Designing a minibinder against hagfish gamma-glutamylcyclotransferase

The surface covered on this target, gamma-glutamylcyclotransferase from Myxinidae, was a mixed polar and hydrophobic helical face beside a recess lined by loops and strands. All structures and outcomes here were computed predictions, not laboratory measurements.

Target sequence: MAAENTFLYFAFGSNLLRERLQMTCPSAYKVAIGRIKDYCLGFSSFSGTRNQWNGGTATILSSAGVEVWGVVWCISNNEEECLNIQEGVHKGQYSMVEVAVELDKSEPTILHCKSFKMNHFEPSYPSPQYAKVLLLGAERNALPPHYLHTLQSIKTNGSKAPVPIWDKLQSILRQSNPTTAP

Starting binder, 94 residues: SADDLARKIIKVLKKRNVKPEDLADSFFDLFMKFVIDDDDDDDDDDDLFILYMFAMALNIVLDYFKIPKKDREKIKKKLYKKADETGLFELFPQ

Structure prediction before any mutation:
Amino acid sequence: MAAENTFLYFAFGSNLLRERLQMTCPSAYKVAIGRIKDYCLGFSSFSGTRNQWNGGTATILSSAGVEVWGVVWCISNNEEECLNIQEGVHKGQYSMVEVAVELDKSEPTILHCKSFKMNHFEPSYPSPQYAKVLLLGAERNALPPHYLHTLQSIKTNGSKAPVPIWDKLQSILRQSNPTTAP
Amino acid sequence: SADDLARKIIKVLKKRNVKPEDLADSFFDLFMKFVIDDDDDDDDDDDLFILYMFAMALNIVLDYFKIPKKDREKIKKKLYKKADETGLFELFPQ
Repeated sequence: MAAENTFLYFAFGSNLLRERLQMTCPSAYKVAIGRIKDYCLGFSSFSGTRNQWNGGTATILSSAGVEVWGVVWCISNNEEECLNIQEGVHKGQYSMVEVAVELDKSEPTILHCKSFKMNHFEPSYPSPQYAKVLLLGAERNALPPHYLHTLQSIKTNGSKAPVPIWDKLQSILRQSNPTTAP
Repeated sequence: SADDLARKIIKVLKKRNVKPEDLADSFFDLFMKFVIDDDDDDDDDDDLFILYMFAMALNIVLDYFKIPKKDREKIKKKLYKKADETGLFELFPQ
């Protein structure tokens, strides 16, 4: 599945949106959508520190009988460090984990992908802008309708503070004028 | 480009005969000089582009000097600490 000198990455947060992920990993391309079992989606802060999203960011938490849907991306190895830095691995915010992703295909296939898990869960609502990016990415990749329904109910912190990365993404999205079929 | 940046940094590191134990500090200073202190009016560069350039150029430099894998981890740890202290990357994790 992955080409030589590449790795597989399972995204479940803002990196569900291709344009967002490609800002640091331009080589990224979609392999499939899939799920990881016995995890649930959560939103966490990092020791109360601010970030450009102005809110909690996605993580996965062990949760028997629950699942998280996302996208499997293929990325060039030389961009792995960009991804690690973006995830704050150097600061101890997230750590790389290997997850078994069950692909959404007629014959079930499991891919072992890199993903990222927050080291210390500190519950924190995401900003409205973060939730919008997450939902847009999920919709554009056609994650299952029942999962989209749960994402639509995410409570946010209601922050109205500017989110520069959201403004940048809106500009990028307007230029490409991508179409979604809601 | 990351290749062009890496070549400029390598040229200076060779001229100064920089040792592996000093590579992190020297790379960081040169990166800041060539990318941040540059008077280029293309200041639409955001934290993500700077992050990309930093990571890509670093890999090329480490490959050029044939730095062993475990020594690369030491260099990266020091570099990322310096980046945090200066706010070089304002991160927005997943």

The binder's third helix lay across target Met23, Cys82 and Ile85, its fourth faced target Glu81, His90 and Lys91, and its C-terminal loop reached toward target Tyr9 and Ser14. Each variant was built on and compared with the incumbent, the best design so far.

Valine in place of both binder Leu51 and Tyr52 was predicted to be harmful. The leucine had rested against target Ile85 and Gln86, the tyrosine against Pro26, Glu79 and Cys82. The variant had no reliable placement, perhaps because short, branched side chains filled this space poorly.

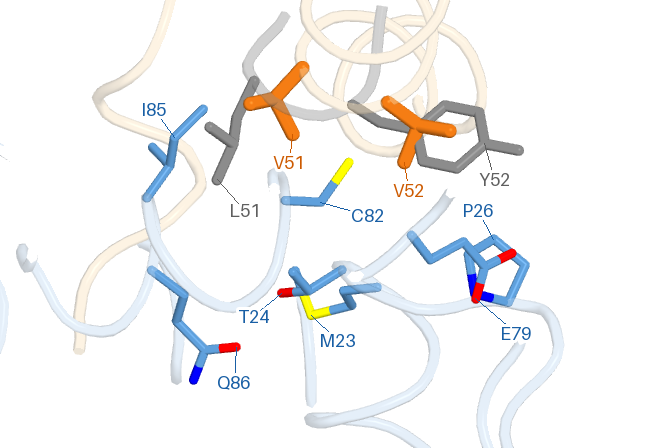
Valines in place of binder Leu51 and Tyr52 near target Pro26, Cys82 and Ile85, with old side chains gray, new ones orange and target residues blue. In every panel, a dashed line is a polar contact in that particular model; only those that persist from model to model count as bonds in the text.

The next variant put asparagine in place of binder Asp46, methionine of Tyr80, histidine of Phe92 and glutamate of Pro93. The predicted effect was negative. The original residues had supplied a salt bridge to target Lys168, a hydrogen bond to Glu81, and packing against Ile165 and Thr57, respectively. With the new arrangement uncertain, no single mutation could be blamed.

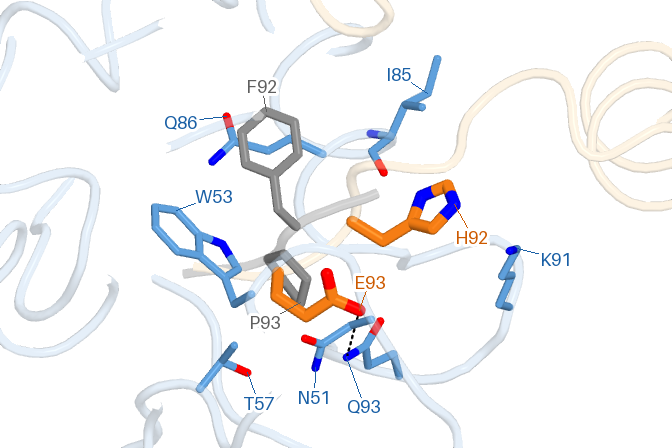
Histidine and glutamate in place of binder Phe92 and Pro93, near target Trp53, Thr57 and Gln86.

Asparagine in place of binder Lys76 was predicted to be very harmful. This fourth-helix lysine had packed against target Glu81 and formed a salt bridge with it. No dependable complex emerged, suggesting that a short, neutral amide could not replace its reach and charge.

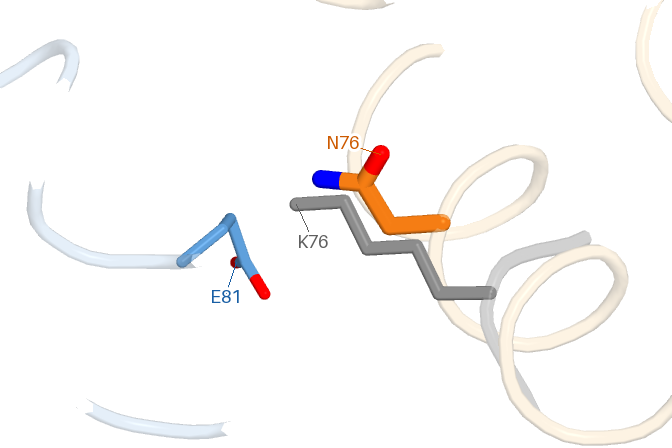
Asparagine in place of binder Lys76, near target Glu81.

With glutamate in place of binder Tyr52 and asparagine in place of Glu90, the predicted effect was strongly negative. Tyr52 had covered target Pro26 and Cys82, while Glu90 had hydrogen-bonded to target Gln52. The binder's position became uncertain; trading a ring for an acid beside target Glu79 was one plausible cause.

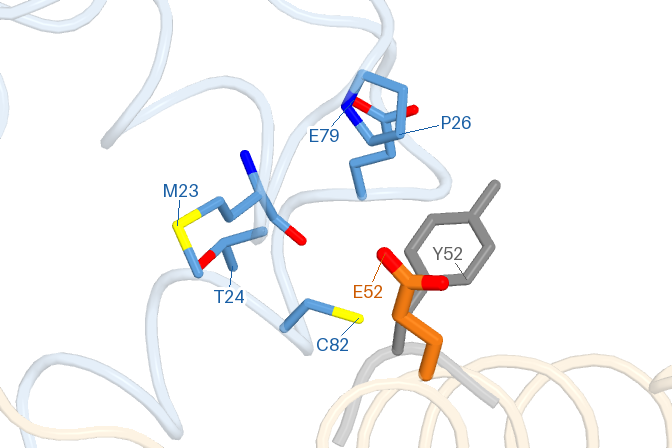
Glutamate in place of binder Tyr52, near target Pro26, Glu79 and Cys82.

Tyrosine in place of binder Glu90, on its own, was predicted to be harmful. The loop glutamate had leaned on target Gln52 as well as bonding to it. A bulky ring may have fitted poorly there, though the model was too uncertain to show how.

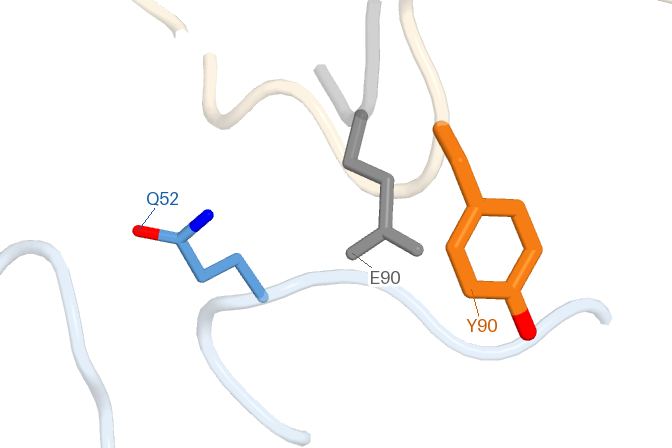
Tyrosine in place of binder Glu90, near target Gln52.

Tyrosine in place of both binder Leu51 and Glu90 had a strongly negative predicted effect. Again no credible complex formed. The pair fared worse than Tyr90 alone, hinting that a ring crowded the leucine's seat on target Ile85 and Gln86.

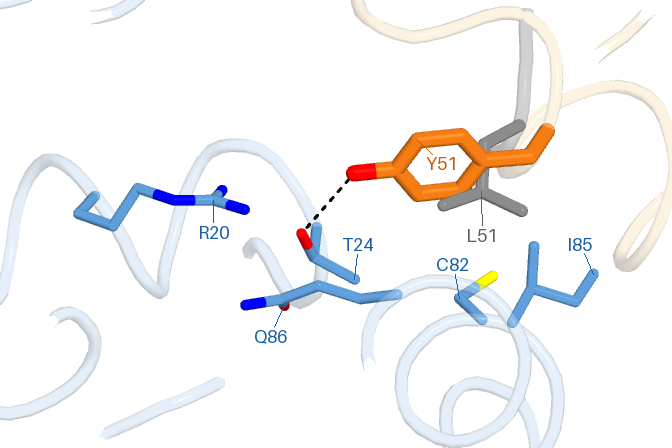
Tyrosine in place of binder Leu51, near target Cys82, Ile85 and Gln86.

Valine in place of binder Leu91 was predicted to be helpful, and this variant became the incumbent. The leucine had only brushed the target, whereas valine settled against target Ile85 and Gln86. Binder Gln94 also gained a hydrogen bond to the backbone of target Phe116, so the compact side chain probably seated the loop better.

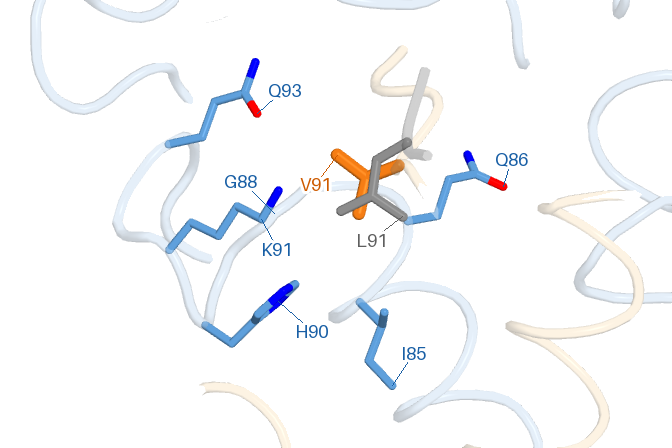
Valine in place of binder Leu91, near target Ile85, Gln86 and Gly88.

For phenylalanine in place of binder Leu48, the predicted effect was positive, and the mutation was kept. In the incumbent, this third-helix leucine had touched target Met23 and Thr24; the ring lay against Met23 and Ile165. Its broad face likely suited those hydrophobic side chains.

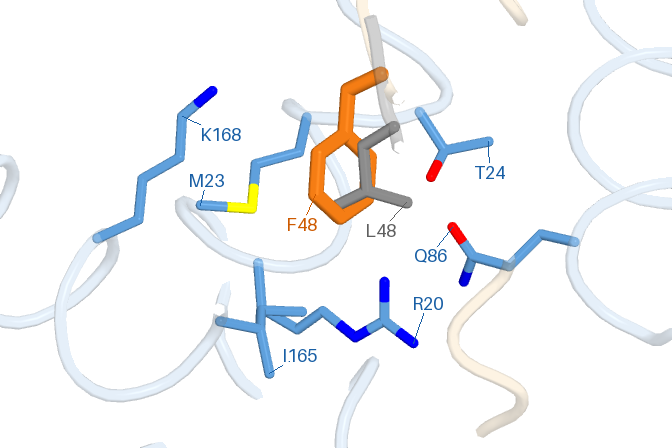
Phenylalanine in place of binder Leu48, near target Met23, Thr24 and Ile165.

Valine in place of binder Met56, with glutamate in place of Asp84, was predicted to be helpful, and both were carried forward. Valine only grazed target Asn78, where methionine had packed, and binder Pro93 lost contact with target Gln93 and Tyr94. Position 84 exchanged a hydrogen bond to target His90 for a salt bridge to Lys91, a possible source of the gain.

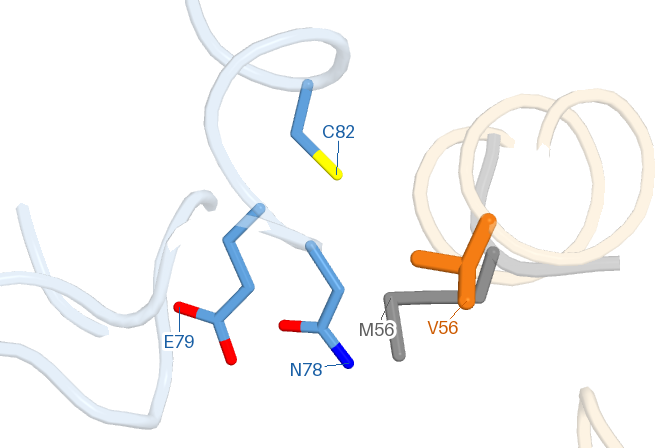
Valine in place of binder Met56, near target Asn78, Glu79 and Cys82.

Valine in place of binder Phe28 and proline in place of Asp45 were together predicted to be harmful. Neither position, in the second helix and a loop respectively, held a persistent target contact before or after. Contacts did not explain the result; the binder's own fold may have suffered.

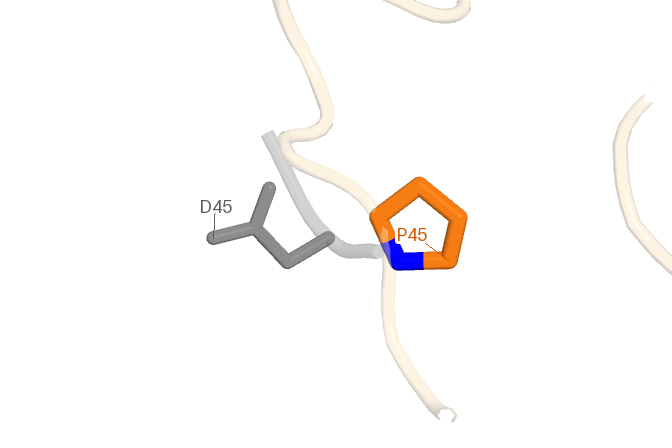
Proline in place of binder Asp45, with no target residue close enough to draw.

Aspartate in place of binder Glu84 had a strongly negative predicted effect. It regained the hydrogen bond to target His90 and touched Lys91 but lost the salt bridge, while binder Leu51 left target Cys82. This isolated reversal suggested that glutamate's extra methylene mattered for pairing with the lysine.

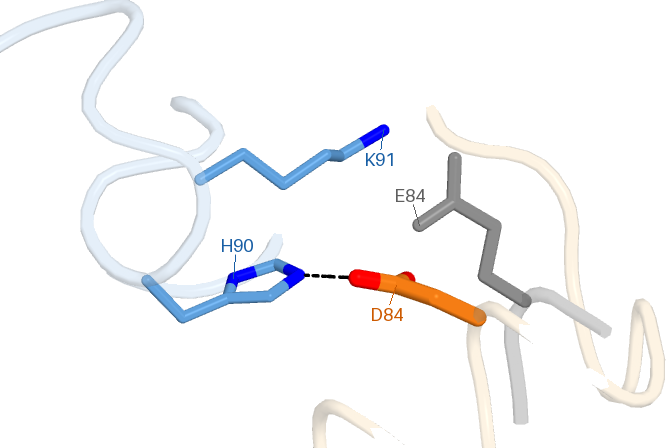
Aspartate in place of binder Glu84, near target His90 and Lys91.

Aspartate in place of binder Phe48 and Glu73, serine in place of Ala55 and arginine in place of Tyr80 were jointly predicted to be very harmful. Phe48 had covered target Met23 and Ile165, Ala55 had met Glu81 and Cys82, Tyr80 had spanned Glu81, Ile85 and His90, and Glu73 had been peripheral. No trustworthy placement remained, possibly because charges replaced both rings.

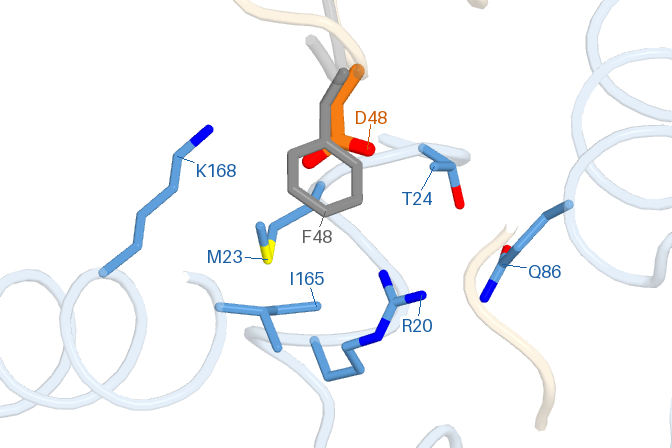
Aspartate in place of binder Phe48, near target Met23, Ile165 and Lys168.

The predicted effect of alanine in place of binder Asn59, with aspartate in place of Glu84, was strongly negative. Position 59 made only glancing contact either way, and the salt bridge to target Lys91 disappeared. Binder Tyr52 gained a hydrogen bond to target Glu79 and Val56 packed against target Asn78, apparently without compensating.

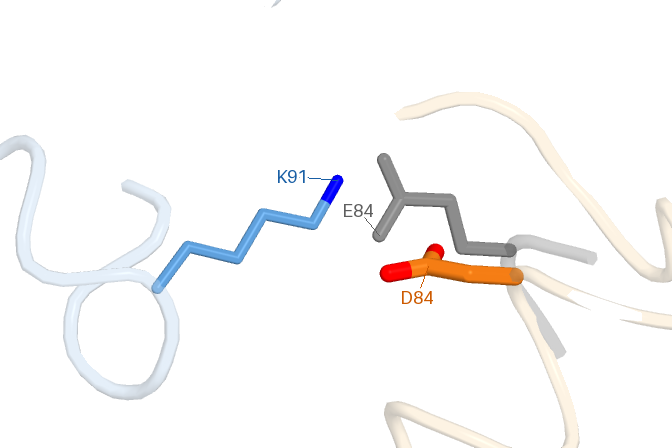
Aspartate in place of binder Glu84, beside target Lys91.

Another variant had aspartate in place of binder Phe48 and Lys81, leucine in place of Val91 and proline in place of Phe92. It was predicted to be very harmful. Asp48 paired with target Lys168 but lost Ile165, Asp81 merely skimmed target His90, and Leu91 gave up valine's snug packing. Pro92 lost a backbone hydrogen bond to target Gln86, and binder Gln94 lost its bond to target Tyr9. These losses seemingly outweighed the new salt bridge.

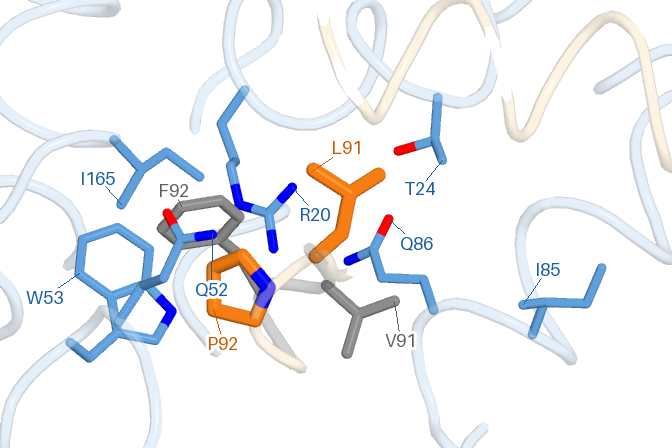
Leucine and proline in place of binder Val91 and Phe92, near target Trp53, Ile85 and Gln86.

Leucine in place of binder Phe89 had a strongly negative predicted effect. Both loop side chains packed against target Ile85, but binder Leu51, Glu90 and Phe92 lost their packing with target Cys82, Gln52 and Trp53, respectively. In this setting the ring may have braced its neighbours.

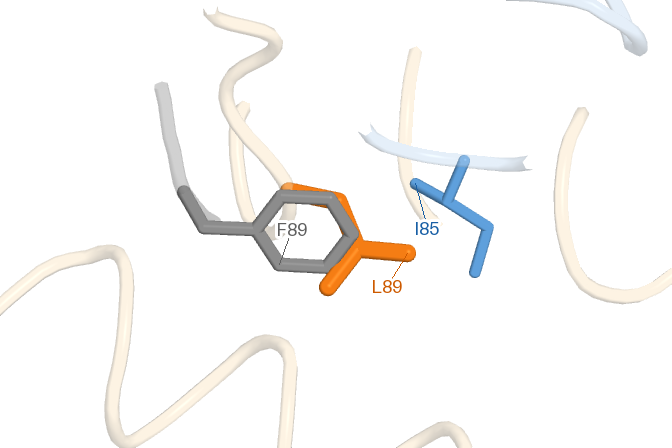
Leucine in place of binder Phe89, near target Ile85.

Isoleucine in place of binder Phe48, glutamine of Phe49, serine of Ala57 and tyrosine of Lys76 were together predicted to be very harmful. Ile48 still touched target Met23 and Ile165, and positions 49 and 57 remained off the interface. Tyr76 kept the packing against target Glu81 and His90 but not the salt bridge, although binder Glu73 gained a hydrogen bond to target His90. The lost charge pair echoed the Asn76 result, but was not isolated here.

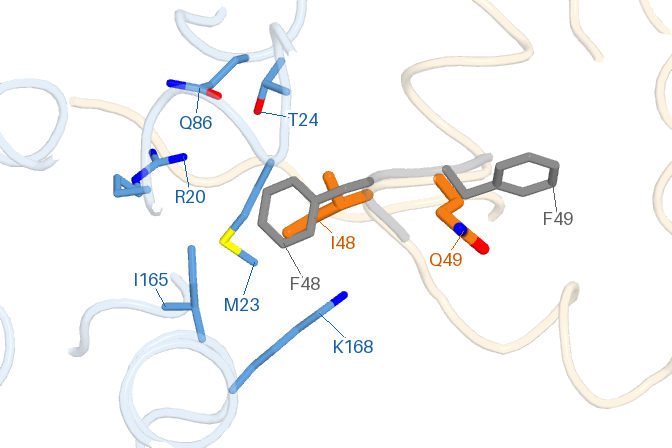
Isoleucine and glutamine in place of binder Phe48 and Phe49, near target Met23 and Ile165.

With asparagine in place of binder Leu51, glycine of Ala55, leucine of Phe89 and threonine of Glu90, the predicted effect was positive, making this the incumbent. Asn51 kept target Ile85 but released Cys82, Gly55 made only light contact, and Leu89 and Thr90 stayed on target Ile85 and Gln52. Binder Tyr52 gained a hydrogen bond to target Glu79, Val91 shifted from target Gln86 to Gly88 and Lys91, and Phe92 left target Trp53. Since Leu89 alone had been unfavourable, the smaller side chains probably repacked as a group.

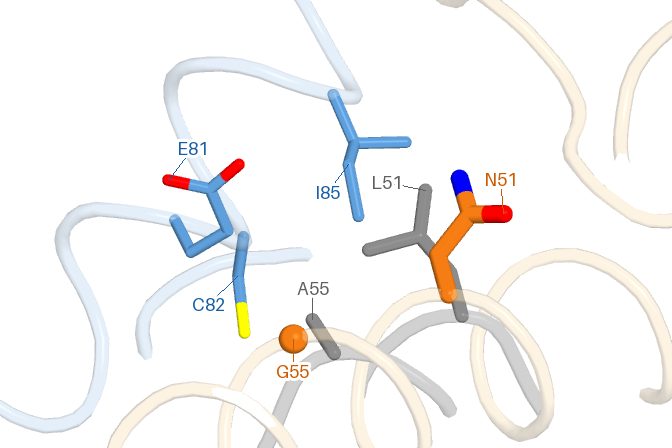
Asparagine and glycine in place of binder Leu51 and Ala55, near target Glu81, Cys82 and Ile85.

Asparagine in place of binder Asp37 was predicted to be harmless but no improvement, and the incumbent stayed. This second-helix position made no lasting target contact with either side chain.

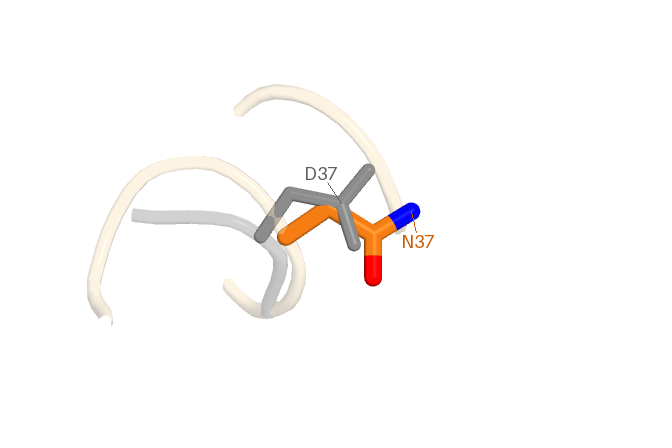
Asparagine in place of binder Asp37, with no target residue within drawing range.

The best design carried Phe48, Asn51, Gly55, Val56, Glu84, Leu89, Thr90 and Val91. It was predicted to be far better than the start, with a confidently modelled interface.

Final sequence: SADDLARKIIKVLKKRNVKPEDLADSFFDLFMKFVIDDDDDDDDDDDFFINYMFGVALNIVLDYFKIPKKDREKIKKKLYKKAEETGLLTVFPQ

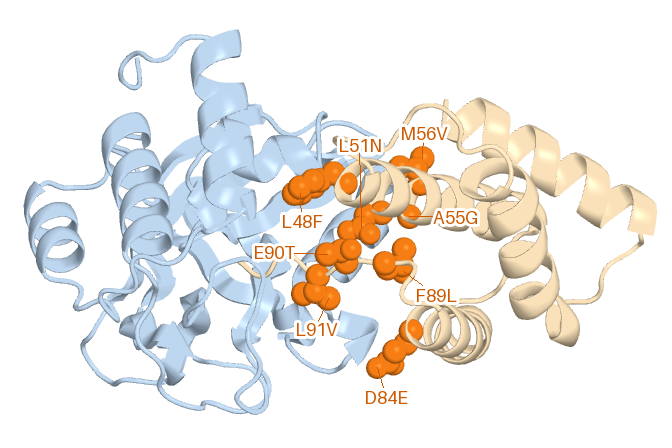
The final complex, with the target pale blue, the binder pale orange and side chains differing from the start as orange spheres.

For this target, the predictions favoured long, charged side chains on the fourth helix: binder Lys76 opposite target Glu81, and binder Glu84 opposite target Lys91. They also favoured phenylalanine at binder position 48 over target Met23 and Ile165, and a compact valine at 91. Binder Tyr52, spanning target Pro26, Glu79 and Cys82, and Tyr80, spanning Glu81, Ile85 and His90, looked worth keeping, though neither was mutated alone. The binder's terminal Phe92, Pro93 and Gln94 supplied modelled hydrogen bonds to target Arg20, Trp53, Tyr9 and Ser14, many through the backbone.

The predictions argued against neutralizing binder position 76, shortening 84 or putting tyrosine at 90 and, less directly, against acids at 48 and 52. Smaller residues at 51, 55, 89 and 90 were favoured as a set, so leucine at 89 should not be borrowed on its own.